# Side-chain replacements in a minibinder for SepF

The target was the cell division protein SepF from a Candidatus Aenigmatarchaeota archaeon.

Target sequence: MFGFFKRKKEEEKKEEEFVEIDESLLSESKKLNVRIESLKNFADTERIQNLIREGNIVFLRIKELKDKDLTELKRSVDKLKKTIIAMNGDIVGIGDDLLVICPSFARIHRG

Starting 84-residue binder: SSNTLSREEFKRILRKAMSPSTFSKPSDLTIAAFLMLAAKYKPGAEELSAEEYMKKLSGMTIEEKREFMRKTLKKYGFDDFEEN

This is the structural model for those sequences.
């Protein structure tokens, strides 16, 4: 009978309402997002690393930097590899122009 | 920054990723990454999480994983990854 009362209260007091919170909501895994990004300079490494820390998978285009400054590319990829491996993530090259970078599987589950 | 990956460019990447001569052993999470991206090219298709893919891939041989990847890519509209 009073289901409509609860609807009105939920609109105003949803912070106190336990009806919204069940065990699946409290333990909800963060959904992994897939991103396509470009590495244009060394500073971009920090941005890519933050995306991985947030639980995103990144398909990273590296051709632009490779064509511009191969030394800077090598420094950037080395930094990415060290950081991603330290996070228990994964980083793999596909052909000469793309990296696929994944967060750790444990981090994916914590979302 | 923001970039897109055309369907044709993604098909070329998949051919390289599926080639034994180019890519000997993709990790389960890397396989999941490709399949999650492929789903984005087919609006309305069921999208599986990385966790769901990892569960499906668990216990498969590398040949089984490649076949699973091939079948799933075909479902998302990416077929004809025969080796040359």
């Amino acid at each position: 009978m009073f289901g409509f009362f609860k609807r009105k209260k939920e609109e105003e007091k949803k912070e106190e309402e336990f009806v919204e919170i069940d065990e699946s909501l409290l333990s909800e895994s963060k959904k992994l997002n897939v991103r396509i990004e470009s590495l244009k300079n060394f500073a971009d490494t920090e941005r890519i690393q933050n995306l991985i820390r947030e639980g995103n998978i990144v398909f990273l285009r590296i051709k632009e930097l490779k064509d511009k400054d191969l030394t800077e590319l090598k420094r950037s990829v080395d930094k990415l590899k060290k950081t991603i491996i330290a996070m228990n993530g994964d980083i793999v090259g596909i052909g000469d122009d793309l990296l696929v970078i994944c967060p750790s599987f444990a981090r994916i589950h914590r979302g | 920054s923001s970039n897109t990956l055309s369907r044709e460019e993604f098909k070329r990447i998949l051919r390289k990723a599926m080639s034994p001569s180019t890519f000997s052993k993709p990790s389960d999470l890397t396989i999941a990454a490709f399949l999650m991206l492929a789903a984005k090219y087919k609006p309305g298709a069921e999208e599986l999480s990385a966790e769901e893919y990892m569960k499906k891939l668990s216990g498969m041989t590398i040949e089984e994983k490649r076949e699973f990847m091939r079948k799933t890519l075909k479902k998302y509209g990416f077929d004809d990854f025969e080796e040359n």

Nothing here was measured: every structure and outcome is a computed prediction.

1. Owing to E9→K + L29→I + F34→Y + E51→D, the modelled complex weakened sharply. E9 had formed a salt bridge with target R61; lysine put a like charge there instead, probably at a cost, although it paired with target D97. Y34 lost target V100, and the shorter D51 lost the hydrogen bond to target H109. I29 kept leucine's contacts. The starting design remained the incumbent.

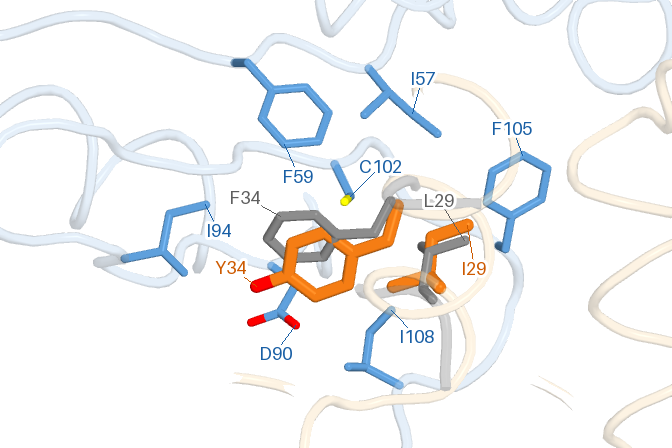
L29→I and F34→Y near target F59, I94, C102 and I108, with old side chains gray, new ones orange and target residues blue. Only one of the repeated predictions is pictured each time, with dashes for its possible hydrogen bonds; the discussion ignores those that don't recur across predictions.

2. Given T30→V + E83→K, the model expected improved binding. T30, in the binder's third helix, had hydrogen-bonded to target D90. Valine gave that up and lay lightly against target D90, V92, V100 and C102, a mostly nonpolar patch that may suit it better. Position 83 made no lasting contact either way. This mutant became the incumbent.

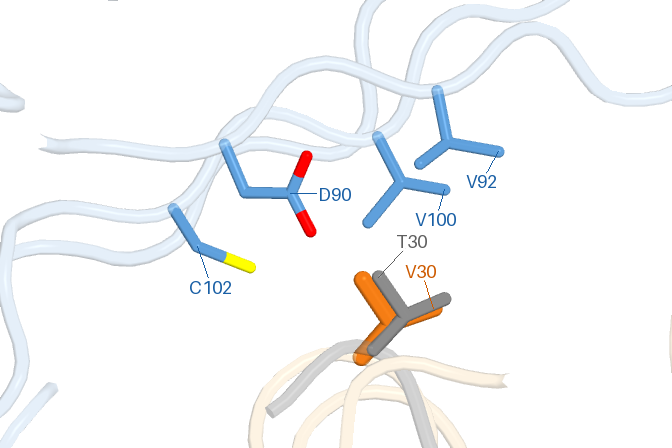
T30→V with target D90, V92, V100 and C102.

3. Against the incumbent, S2→W + L37→F was predicted to bind far more weakly, and no reliable pose emerged. S2 had hydrogen-bonded to target S38 and K40, while L37, in the third helix, had rested on target V34, I36 and F59. A rigid ring may fit that site poorly, though tryptophan could also have contributed.

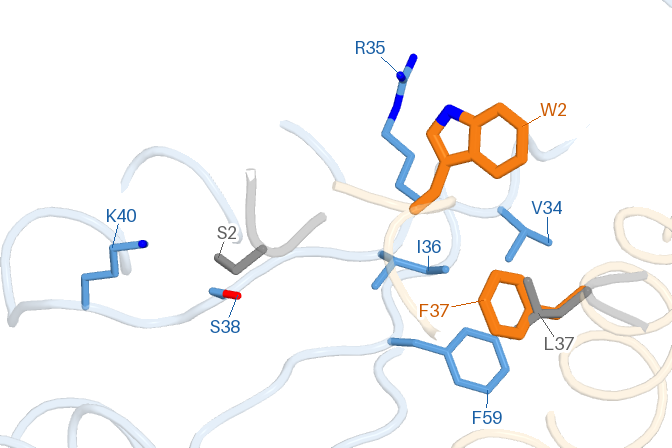
S2→W and L37→F, overlaid on the earlier pose, with target V34, I36, S38, K40 and F59.

4. With K16→F + L37→A + M54→Q, predicted affinity fell steeply, and the model could not place the binder with confidence. K16 had only grazed target I94 and G95. Alanine removed most of L37's hydrophobic side chain, and glutamine put a polar group where M54 had met target F105. Either loss could have mattered.

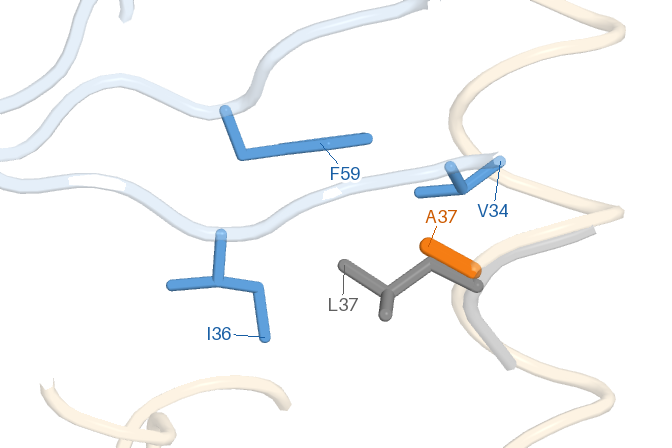
L37→A, overlaid on the earlier pose, with target V34, I36 and F59.

5. The S2→L + L37→S mutant was expected to bind far less tightly than the incumbent, again without a dependable pose. Small, polar serine seems a poor partner for target V34, I36 and F59. Larger and smaller residues had now both fared badly at binder position 37, suggesting a need for leucine's shape, although each came with other replacements.

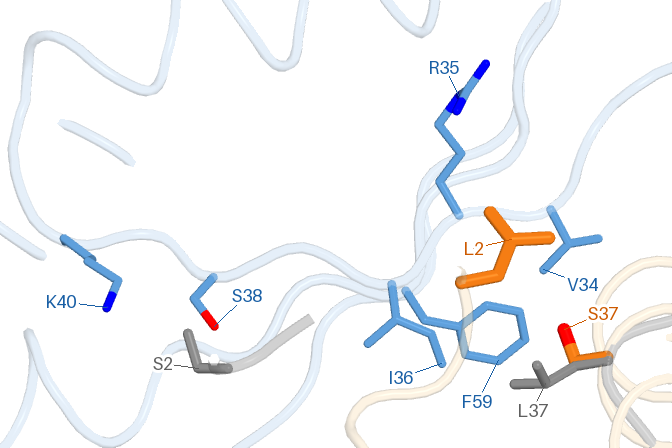
S2→L and L37→S, overlaid on the earlier pose, with target V34, I36, S38, K40 and F59.

6. Owing to P26→L + M36→Q + A38→M + M54→L, the predicted complex strengthened, and the pose shifted. L26 reached target V92, which proline had not. Q36 traded methionine's contact with target V34 for packing against target K31 and L32, plus a hydrogen bond to the L32 backbone. L54 stayed on target F105, and M38 made no lasting contact.

Binder E47 also gained a salt bridge with target K31, and binder A50 a backbone hydrogen bond with target K30. This polar network may have outweighed a few lost nonpolar contacts. All four replacements were carried forward.

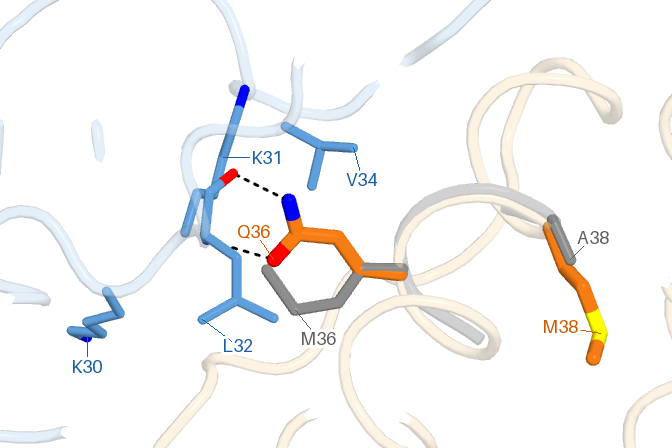
M36→Q and A38→M, with the old binder overlaid on the new pose, beside target K30, K31, L32 and V34.

7. Given V30→E + Q36→M + K40→Q + T61→S, the model expected diminished binding. E30 brought a negative charge close to target D90, a likely repulsion. Methionine, lacking glutamine's amide, returned to target V34, and the bonds from binder E47 and A50 disappeared. Q40 only brushed the target, and S61 stayed clear.

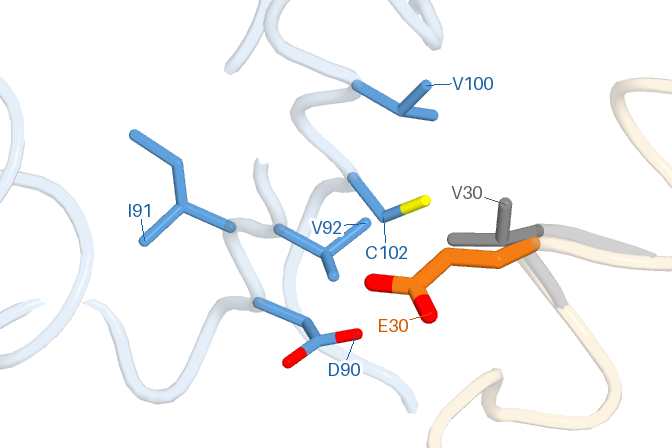
V30→E with target D90, V92, V100 and C102.

8. Set beside the incumbent, A33→R + P43→S + G44→L was predicted to bind about equally well. A33 had sat on target I57 and F59. In a shifted pose, arginine kept I57, stretched along target C102, P103 and F105, and hydrogen-bonded to the backbone of P103 and S104. Losses elsewhere, including binder T4's bond to target R61, may have offset these gains. Loop positions 43 and 44 made no lasting contact, and the incumbent stayed.

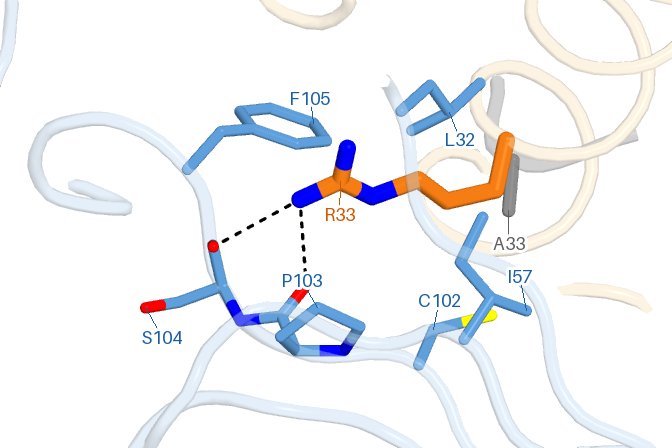
A33→R, with the old binder overlaid on the new pose, beside target I57, C102, P103, S104 and F105.

9. With F34→D + Q36→M, predicted affinity dropped sharply. Binder F34 had covered target F59 and I94, whereas aspartate scarcely reached F59 and brought charge to a greasy surface. The pose moved, and M36 again came with the loss of the polar links to target K30, K31 and L32.

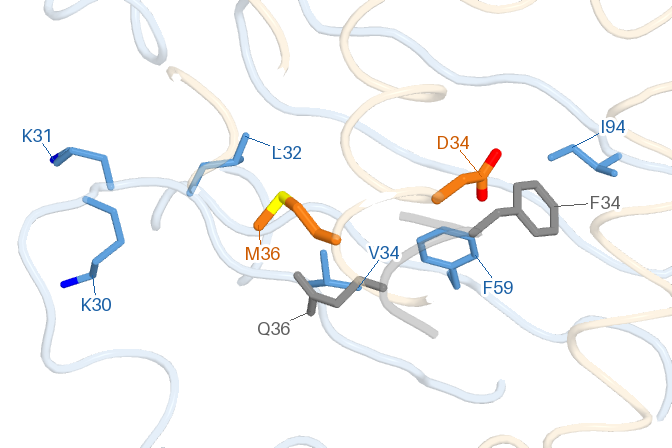
Q36→M and F34→D with target K30, K31, L32, V34, F59 and I94.

10. The F34→P + L54→R mutant was expected to bind less tightly than the incumbent. Proline still touched target F59 but not I94, and it tends to disrupt helices. R54, in the fourth helix, kept the contact with target F105, so reduced coverage at position 34 is a plausible but unisolated cause.

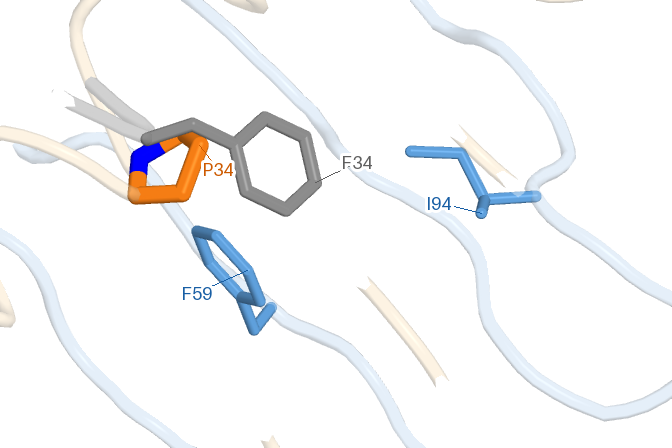
F34→P with target F59 and I94.

11. Owing to L29→Y + Q36→I + S49→E, the modelled complex weakened greatly. L29 had nestled among target I57, C102 and I108. In a shifted pose, tyrosine kept only C102 and added target F105. Binder I36 lost glutamine's hydrogen bond, E49 moved from target K30 to K31, and the bonds from binder E47 and A50 vanished.

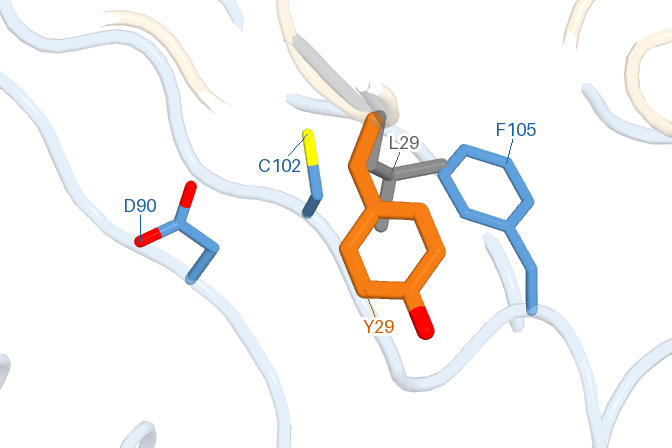
L29→Y, with the old binder overlaid on the new pose, beside target D90, C102 and F105.

12. Given L5→E + L29→R + F34→W + E46→Q, the model expected greatly diminished binding and found no convincing pose. Charges replaced two leucines, L5 on target I36 and L29 on target I57, C102 and I108, while tryptophan added bulk over target F59 and I94. Any of these could have been disruptive; E46 had made no lasting contact.

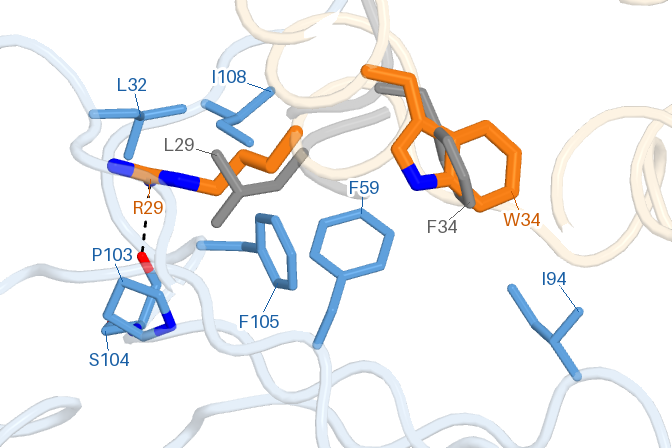
L29→R and F34→W with target L32, F59, I94, F105 and I108.

13. Compared with the incumbent, K25→M + L29→F + E46→I was predicted to bind much more weakly. Positions 25 and 46 remained peripheral. Like tyrosine, F29 lost target I57 and picked up F105, and binder A50's backbone bond disappeared again. Hydrophobicity alone was apparently insufficient here, and shape probably mattered.

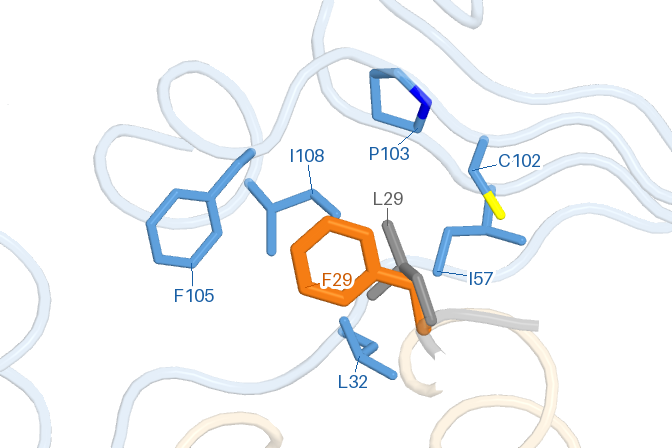
L29→F with target I57, C102, F105 and I108.

14. With A17→G + A33→V, predicted affinity decreased markedly. Glycine loosened the first helix's contact with target I94 and may have destabilized that helix. V33 exchanged target F59 for C102, the pose shifted, and binder Q36 and E47 lost their polar bonds. Since the long arginine had been tolerated at 33, any fault of valine's probably lay in its branching near the backbone.

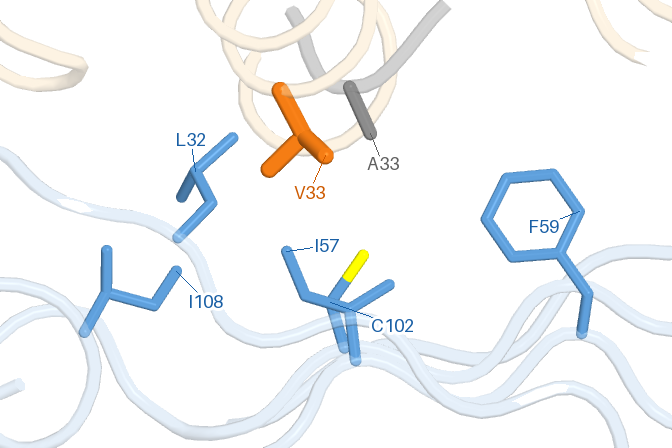
A33→V with target I57, F59 and C102.

15. The S2→R + K40→Q + T72→N mutant was expected to bind more tightly than the incumbent, and it took over. S2 no longer had a lasting contact in the incumbent, whereas R2 made a backbone hydrogen bond with target R61. Binder L29 gained target L32, while V30 lost target V92. Neither Q40 nor N72 engaged the target, and these small changes do not clearly explain the gain.

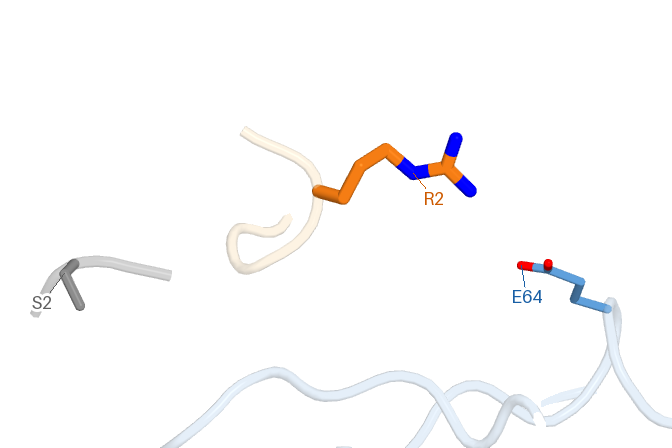
S2→R, with the old binder overlaid on the new pose, beside target E64.

16. Owing to S27→M + L37→N, the predicted complex weakened severely, leaving no trustworthy pose. S27 had only skimmed target D90, but L37 had lain on target V34 and F59. Asparagine is close to leucine in size, which suggests that this site also needs nonpolar character.

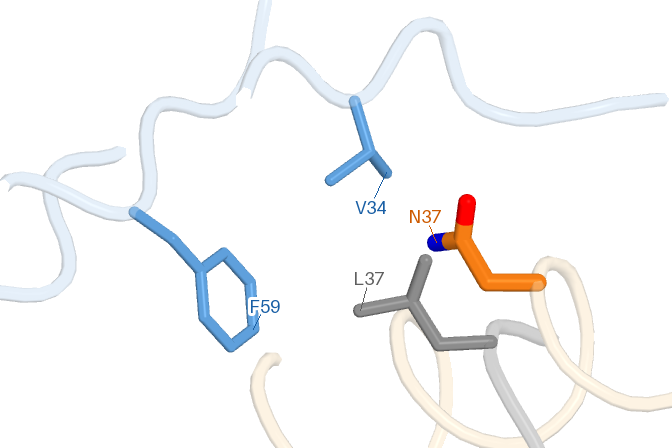
L37→N, overlaid on the earlier pose, with target V34 and F59.

17. Given Q36→I + Q40→K, the model expected much poorer binding. Isoleucine settled on target V34, giving up target K31, L32 and the backbone hydrogen bond. K40 made no lasting contact and had been present in earlier incumbents, so losing glutamine at 36 is the likelier cause.

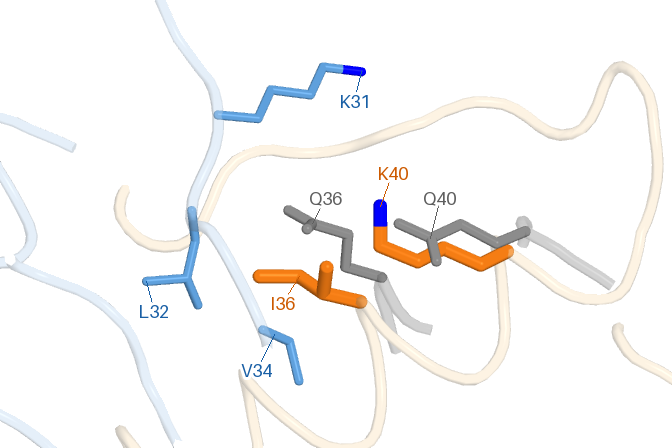
Q36→I and Q40→K with target K31, L32 and V34.

The best design overall was mutant 15, which also carried the replacements from mutants 2 and 6. It was predicted to bind far better than the starting design, with a confidently modelled interface.

Final sequence: SRNTLSREEFKRILRKAMSPSTFSKLSDLVIAAFLQLMAQYKPGAEELSAEEYLKKLSGMTIEEKREFMRKNLKKYGFDDFEKN

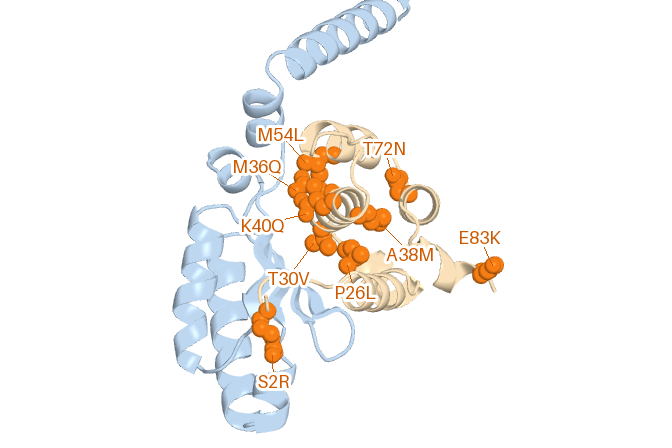
The final complex, with the target pale blue, the binder pale orange and side chains that differ from the start as orange spheres.

## What the predictions favor for SepF

The predictions favor a binder whose third helix lays well-fitted nonpolar side chains across the target's strands. That means leucine at 37 on target V34 and F59, leucine at 29 among target L32, I57, C102 and I108, phenylalanine at 34 on target F59, and valine at 30 on target V100. Alanine suits position 33, with arginine also tolerated. Binder L5, A17, L26 and L54 extend the packing to target I36, I94, V92 and F105, respectively.

At the edges, the favored contacts are polar. Binder Q36 bonds to the target L32 backbone, E47 pairs with target K31, and A50 bonds to the target K30 backbone. Binder R2, T4 and E9 gather around target R61.

The predictions argue against replacing binder L29, F34 or L37, using methionine or isoleucine at 36, combining G17 with V33, and placing like-charged side chains against target D90 or R61. Because every mutant combined replacements, these preferences for individual positions remain inferences.